# Nanobody edits against an Arthrobacter TadG-like domain

The target was a putative Flp pilus-assembly TadG-like N-terminal domain-containing protein from an unclassified Arthrobacter: MLVVTVVLAVSSVYIGHKKLLSVADGAALAAADTYSIDVDSGGTTTPLPSLQDARVEESASGYLVATGAAARFDQLTVDPATGTADGRTARVVLTAVVRPPIVNFLVPDGIPIVVQADARAQLVR

The starting binder was a 114-residue nanobody: QVQLVESGGGLVQAGGSLRLSCAASGSSSSTFPIGWYRQAPGKQRELVAAITGAGSTYYADSVKGRFTLSRDNAKNTVYLQMNSLKPEDTAVYYCNVVFRPDYWGQGTQVTVSS

Here is the predicted structure of the unmutated complex.
Amino acid sequence: MLVVTVVLAVSSVYIGHKKLLSVADGAALAAADTYSIDVDSGGTTTPLPSLQDARVEESASGYLVATGAAARFDQLTVDPATGTADGRTARVVLTAVVRPPIVNFLVPDGIPIVVQADARAQLVR
Amino acid sequence: QVQLVESGGGLVQAGGSLRLSCAASGSSSSTFPIGWYRQAPGKQRELVAAITGAGSTYYADSVKGRFTLSRDNAKNTVYLQMNSLKPEDTAVYYCNVVFRPDYWGQGTQVTVSS
């Protein structure tokens, strides 16, 4: 009984973490493919590709919305660390809760997991 | 800080329609993803539908095809059009920032009679 319960909990957390990381990878790639083309000068200029924190978060959230990730994970959250430090790399940090079967009565709040995925924005000439 | 106010709830017969409104105020940005959650008595709050600033939408399977989200960025308002309502849609409906809810408002009661 106890050994089976522990194995189920560890396996559920591992599987949940792997699945959430796969989602974070997809979200990071989606965000890295969306760069801001902003013309901020008084004249016409060639736009420079760049990532911005708000656009990374919006793109990641849009990916999560479009793929239905909210239905597959409990308490799915986009962590405020999501964004970009260098304008070239999209960083997506996701948090969710795993609720292993049978173990729910022992851990009613579930088991939190956190993942981070990075994807670099590139323009190909 | 974003403040979101729900309205539009009420009592409706099964098969009827309601339109909920979620008005944003304060220094909010229209780019934040906004979602409608609902909580029936004795049940956990669940995400029903969500829309991003770019217009991407999500609908829970239980409401897909019956509920439609739209966003009016000029008014900073998100609308949930609920059609073909069923008694199981009875709940308190809340709007909030999806994936980063800080706090919940009072919500708006939707009651669907058979």

Numbering is sequential along each chain and follows no antibody scheme. All structures and binding effects described here were computed, and none was measured.

The target site comprised a helical surface, including Ala54, Glu58, Ser61, Gly62, Leu64, Val65, Ala70 and Ala71, and loop residues, including Gly68 and Gln75 to Asp79. Initially, the binder's CDR1 met target Ser61 through Pro33, while CDR2 covered target Val65. In CDR3, Phe99 lay between helix and loop, and Arg100 formed a salt bridge with target Glu57. Each trial edited the current lead and was compared with it.

## Trial 1: F32G/P33A/F99L

F32G/P33A/F99L was predicted to weaken binding greatly. No reliable pose emerged. Binder Phe32 had grazed target Glu57, Pro33 had rested on Ser61, and Phe99 had packed extensively. Shrinking all three may have removed too much surface.

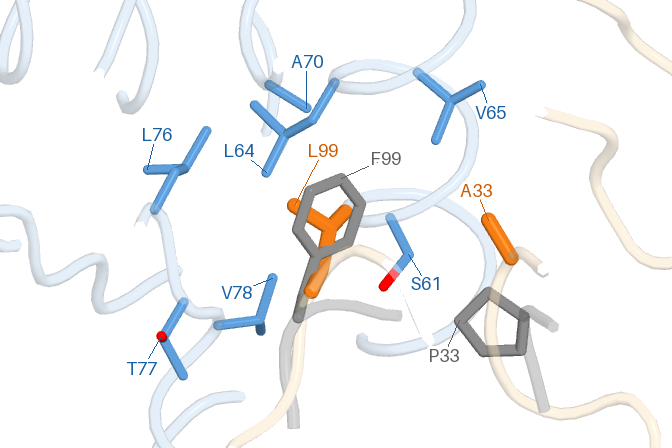
F99L and P33A near target Ser61, Leu64, Val65 and Leu76, with old side chains gray, new ones orange and target residues blue. Throughout, dashed lines are the polar contacts of just the one model drawn; the description keeps to bonds found in a majority of the models.

## Trial 2: T57I/Y58T

Predicted affinity decreased with T57I/Y58T in CDR2. The binder could not be placed with confidence. Its Thr57 had only brushed target Val65, whereas Tyr58 had covered Val65, Gly68 and Ala71, making loss of the ring the likelier cause.

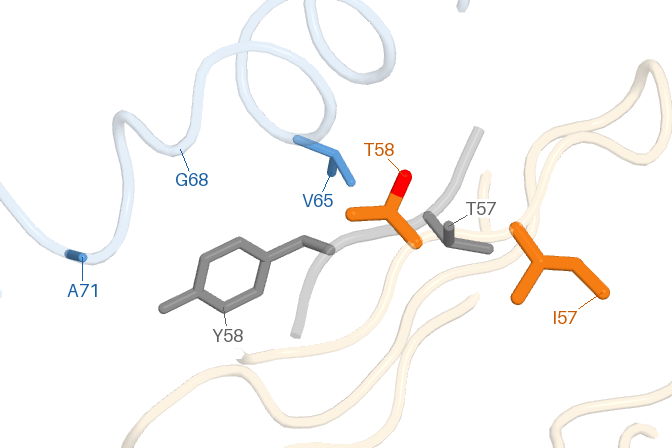
Y58T and T57I beside target Val65, Gly68 and Ala71.

## Trial 3: T31S/T57I/F99L

T31S/T57I/F99L was predicted to be neutral and was not retained. Binder Ser31 still grazed target Glu58, and Ile57 made no lasting contact. Leu99 kept the backbone hydrogen bond to target Val78 but lost Val65 and Thr77, while binder Leu47 gained Ala70. Leucine thus seemed tolerable at 99 in this setting.

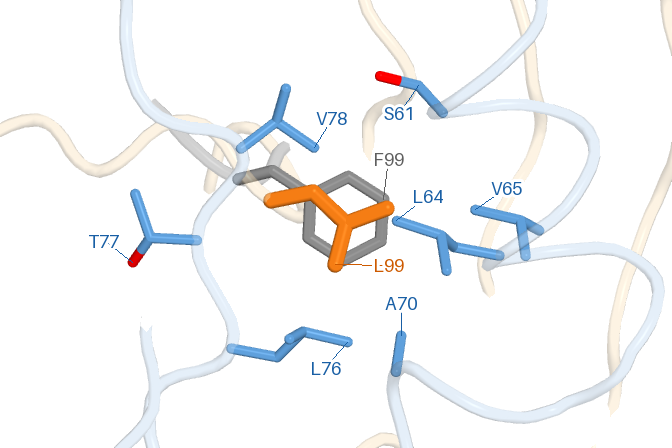
F99L among target Ser61, Leu64, Val65, Ala70 and Leu76 to Val78.

## Trial 4: P33F/R100G

The predicted effect of P33F/R100G was strongly negative. No dependable pose remained. A bulky ring at binder position 33 may have crowded target Ser61, and glycine could not replace the salt bridge from Arg100 to target Glu57.

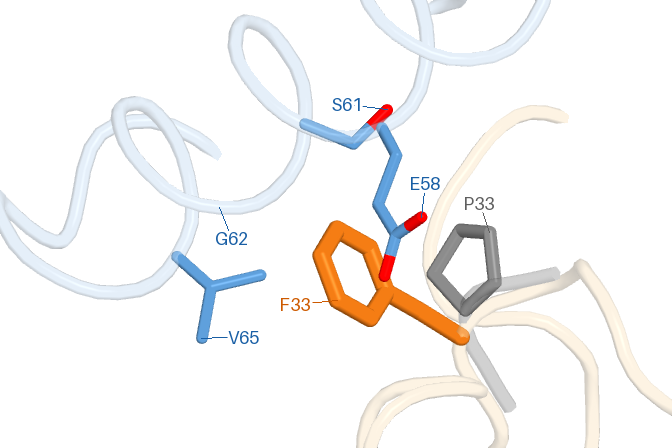
P33F facing target Glu58, Ser61, Gly62 and Val65.

## Trial 5: T31Y/P101R

T31Y/P101R was predicted to strengthen binding and became the current lead. Binder Tyr31 packed against target Glu58, which threonine had only skimmed. Arg101 lightly touched target Thr77, whereas proline had made no steady contact. Either edit could have contributed.

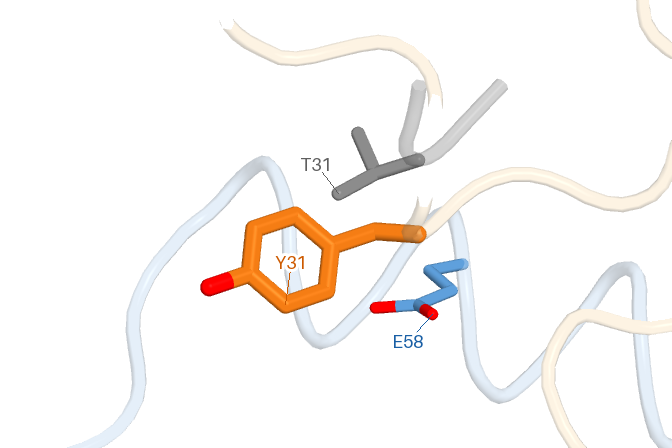
T31Y next to target Glu58.

## Trial 6: Y31F

Y31F left predicted affinity essentially unchanged, so tyrosine stayed. The binder's ring still lay against target Glu58, suggesting that the hydroxyl was dispensable. Binder Arg101 also settled against target Thr77.

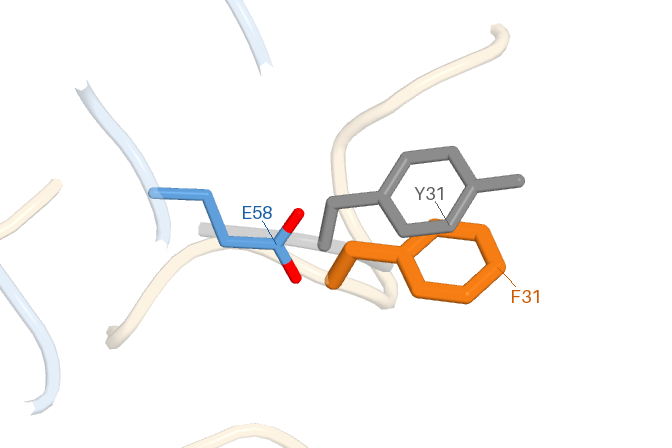
Y31F next to target Glu58.

## Trial 7: F99S

F99S was predicted to be highly deleterious. The complex lacked a convincing pose. Binder Phe99 had filled the largely nonpolar space lined by target Leu64, Val65, Ala70, Leu76 and Val78, and a small polar serine probably left it empty.

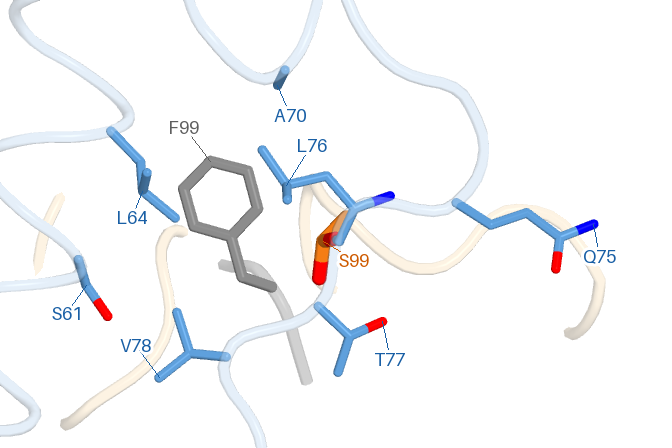
F99S amid target Ser61, Leu64, Ala70 and Gln75 to Val78.

## Trial 8: D102S

Predicted affinity fell sharply with D102S. No reliable pose was found, yet binder Asp102 had made no steady target contact. The contacts offered no explanation, although the aspartate might have supported the shape of CDR3.

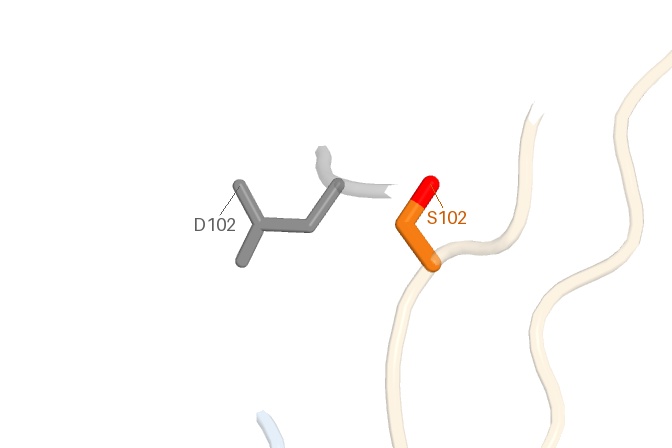
D102S laid onto the earlier design's pose, with no target residue close enough to draw.

## Trial 9: S28R/P33S

S28R/P33S was predicted to be beneficial and was carried forward. Binder position 28 had no lasting contact before or after. Ser33 only brushed target Ser61 and Gly62, where proline had packed on Ser61, and binder Phe32 lost its packing with target Glu57. These contacts did not account for the gain.

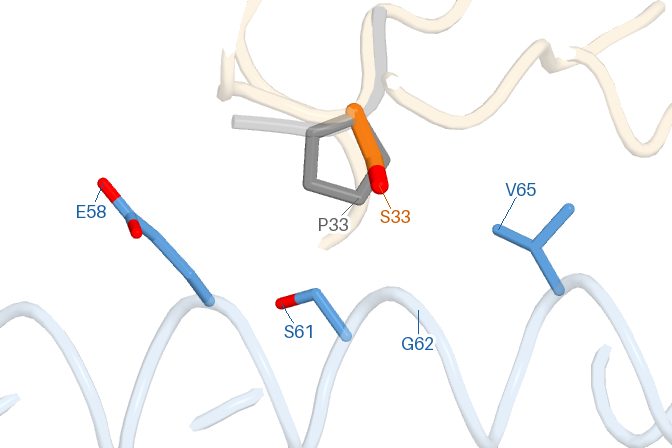
P33S opposite target Glu58, Ser61, Gly62 and Val65.

## Trial 10: F32T

Predicted affinity increased with F32T, which entered the current lead. Binder Phe32 had packed against target Glu58, whereas threonine merely grazed it. The smaller residue may have let CDR1 settle differently: in this design, binder Ser33 hydrogen-bonded to Glu58 and Arg28 rested on target Ala54.

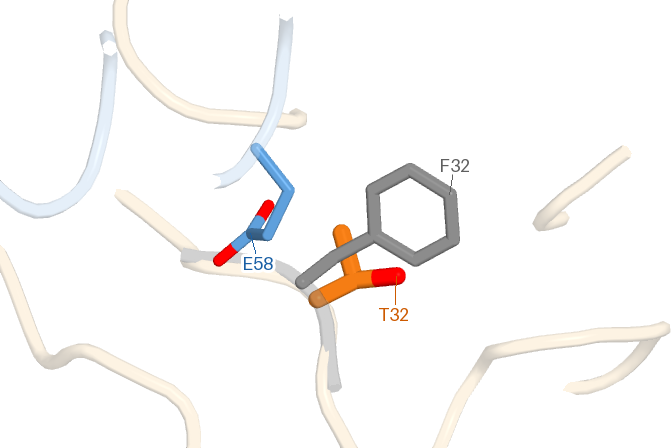
F32T beside target Glu58.

## Trial 11: V98I

V98I was predicted to weaken binding substantially. Binder Val98 had packed on target Val65, but isoleucine only skimmed Val65 and Ser61. In CDR2, Ala50 lost target Val65 and Tyr58 lost Ala70, although Gly53 gained a backbone hydrogen bond to target Glu58. One extra carbon apparently disturbed a close fit.

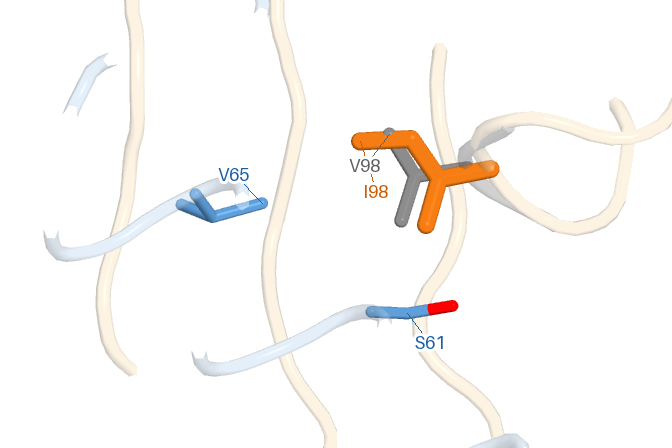
V98I near target Ser61 and Val65.

## Trial 12: Y58K/V98I

For Y58K/V98I, the predicted effect was strongly negative. The pose became uncertain. Binder Tyr58 had covered target Gly68, Ala70 and Ala71, a nonpolar patch seemingly ill suited to lysine. However, V98I alone had already incurred a large predicted loss.

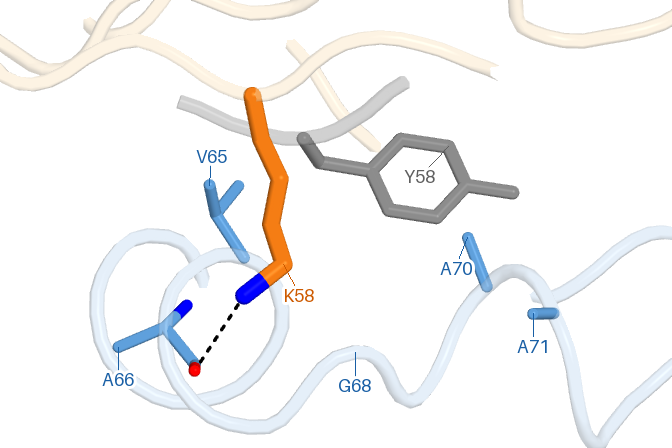
Y58K by target Val65, Gly68, Ala70 and Ala71.

## Trial 13: R28N/S33D/Y58W

R28N/S33D/Y58W was predicted to be very deleterious. Binder Asn28 lost arginine's contact with target Ala54, and Trp58 kept Ala70 and Ala71 but lost Gly68. Asp33 exchanged serine's hydrogen bonding with target Glu58 for packing on Ser61 and a bond to the Gly62 backbone. Repulsion between the carboxylates may have contributed.

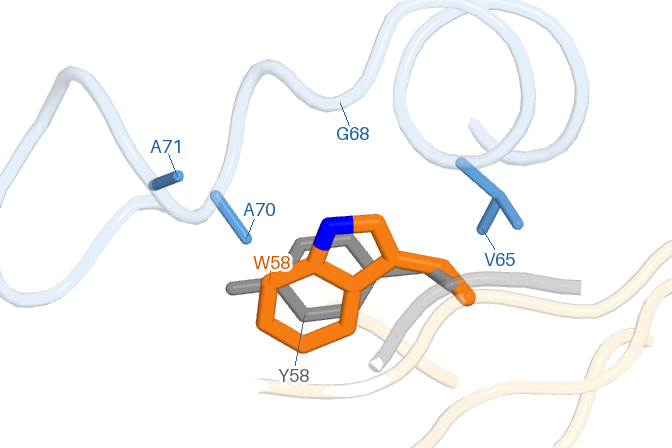
Y58W over target Val65, Gly68, Ala70 and Ala71.

## Trial 14: R28Q/T32D/S33Y

Predicted affinity dropped steeply with R28Q/T32D/S33Y. No credible pose was obtained. The edits replaced binder Arg28, which had contacted target Ala54, put an acid near target Glu58, and swapped hydrogen-bonding Ser33 for a large ring. Repulsion and crowding were both plausible.

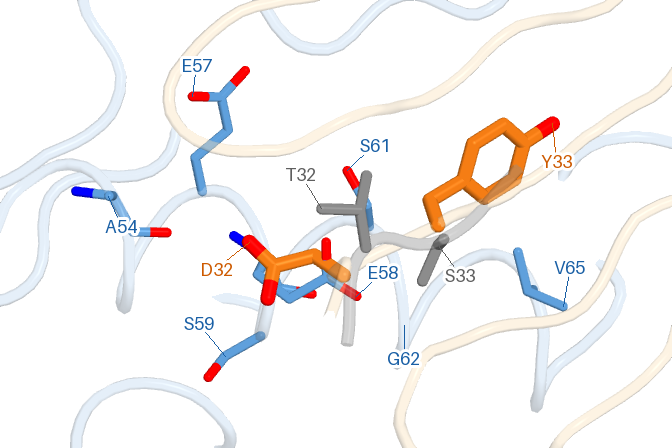
S33Y and T32D laid onto the earlier design's pose, near target Glu57, Glu58, Ser61 and Gly62.

## Trial 15: S29A/Y31T/A54D

The predicted effect of S29A/Y31T/A54D was positive, making it the current lead. Binder positions 29 and 54 made no steady contact before or after. The restored Thr31 hydrogen-bonded to target Glu58, which tyrosine had by then only grazed. Binder Arg28 gained packing and a salt bridge with Glu58, Ser33 lost its bonds to it, and Thr52 reached target Gly62. Better pairing of the glutamate may explain the gain, though no edit was isolated.

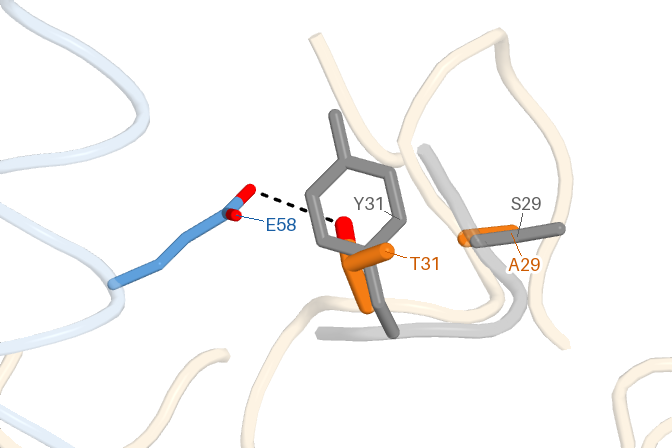
Y31T and S29A, shown with target Glu58.

## Trial 16: A50L/F99Y

A50L/F99Y was predicted to weaken binding severely. The binder had no well-defined pose. Its Ala50 had sat against target Val65, perhaps leaving no room for leucine, while Tyr99 would bring a hydroxyl into mostly nonpolar surroundings.

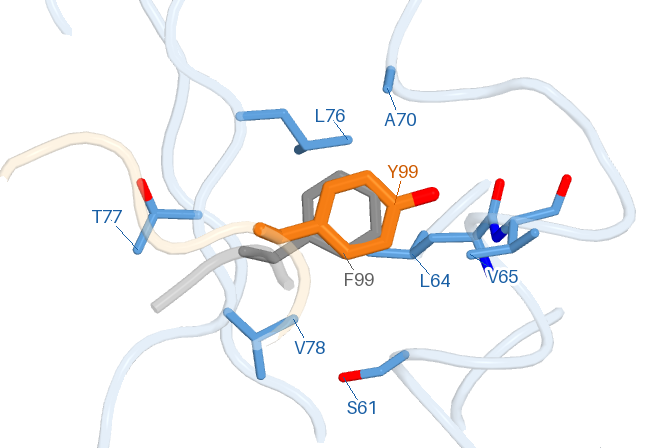
F99Y among target Leu64, Val65, Ala70, Leu76 and Val78.

## Trial 17: Y58V/F99L/R101G

Y58V/F99L/R101G decreased predicted affinity. Binder Val58 met target Val65 and Gly68 instead of Ala70 and Ala71. Leu99 kept its backbone bond but lost target Ser61, Val65 and Ala70, and Gly101 gave up arginine's salt bridge with Asp79. Binder Arg28 also lost its packing on Glu58. New packing by binder Leu47, Ser56 and Val98 apparently could not compensate.

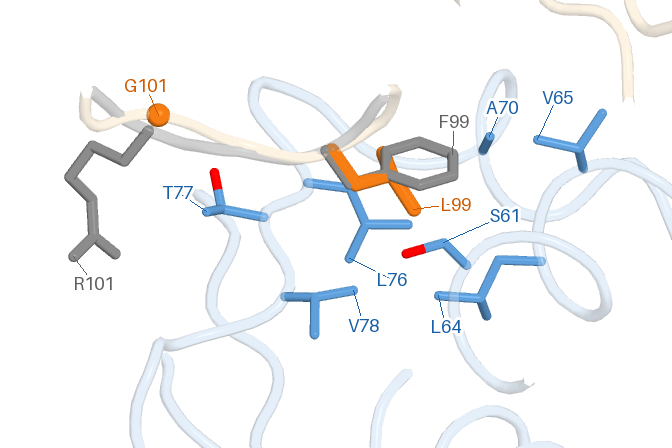
F99L and R101G, shown with target Ser61, Val65, Ala70 and Leu76 to Val78.

## Trial 18: T32L/V98L/F99Y

T32L/V98L/F99Y was predicted to be strongly deleterious. Binder Leu32, like threonine, only brushed target Glu58. Leu98 and Tyr99 both lost packing on target Val65, though Tyr99 kept its other contacts. Binder Arg28 and Thr31 lost their bonds to Glu58, while Arg101 gained Thr77. The loosening at Val65 echoed V98I, again suggesting little room at 98.

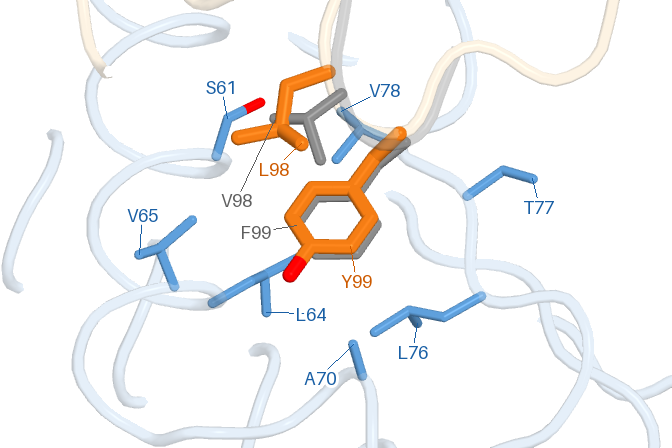
F99Y and V98L near target Ser61, Leu64, Val65 and Val78.

## The best design and what the target favors

The best design came from trial 15 and carried S28R/S29A/F32T/P33S/A54D/P101R: QVQLVESGGGLVQAGGSLRLSCAASGSRASTTSIGWYRQAPGKQRELVAAITGDGSTYYADSVKGRFTLSRDNAKNTVYLQMNSLKPEDTAVYYCNVVFRRDYWGQGTQVTVSS

It was predicted to bind far more strongly than the start, with a confidently modelled interface.

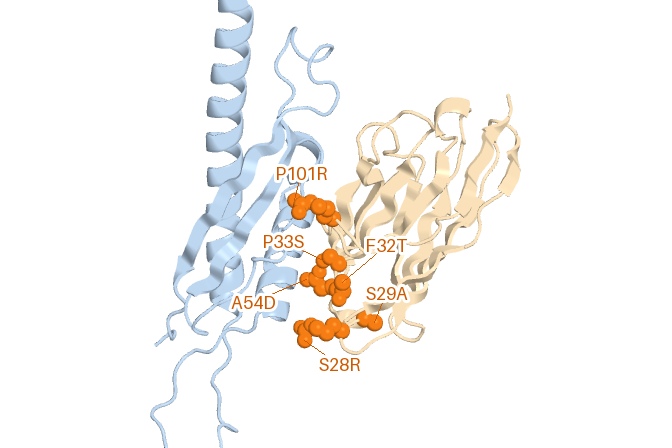
The final complex, with the target pale blue, the binder pale orange and side chains that differ from the start as orange spheres.

The predictions favored a hydrophobic core with polar edges. Binder Phe99 filled the space between the target's helix and loop and bonded to the Val78 backbone; leucine was tolerated in one combination, but serine was not. Compact binder residues Ala50, Thr52 and Val98 surrounded target Val65, and the Tyr58 ring covered Ala70 and Ala71.

At the edges, the predictions favored a cation and a hydrogen-bond donor for target Glu58, supplied by binder Arg28 and Thr31, with small polar residues at 32 and 33. Binder Arg101 paired with target Asp79, and framework Gln44 hydrogen-bonded to target Gln75.

The clearest changes to avoid were enlarging binder Val98 and replacing Phe99 or Asp102 with serine. Bulk at binder positions 33 or 50, acids at 32 or 33, tyrosine at 99 and replacement of Tyr58 also accompanied predicted losses, but were tested only alongside other edits.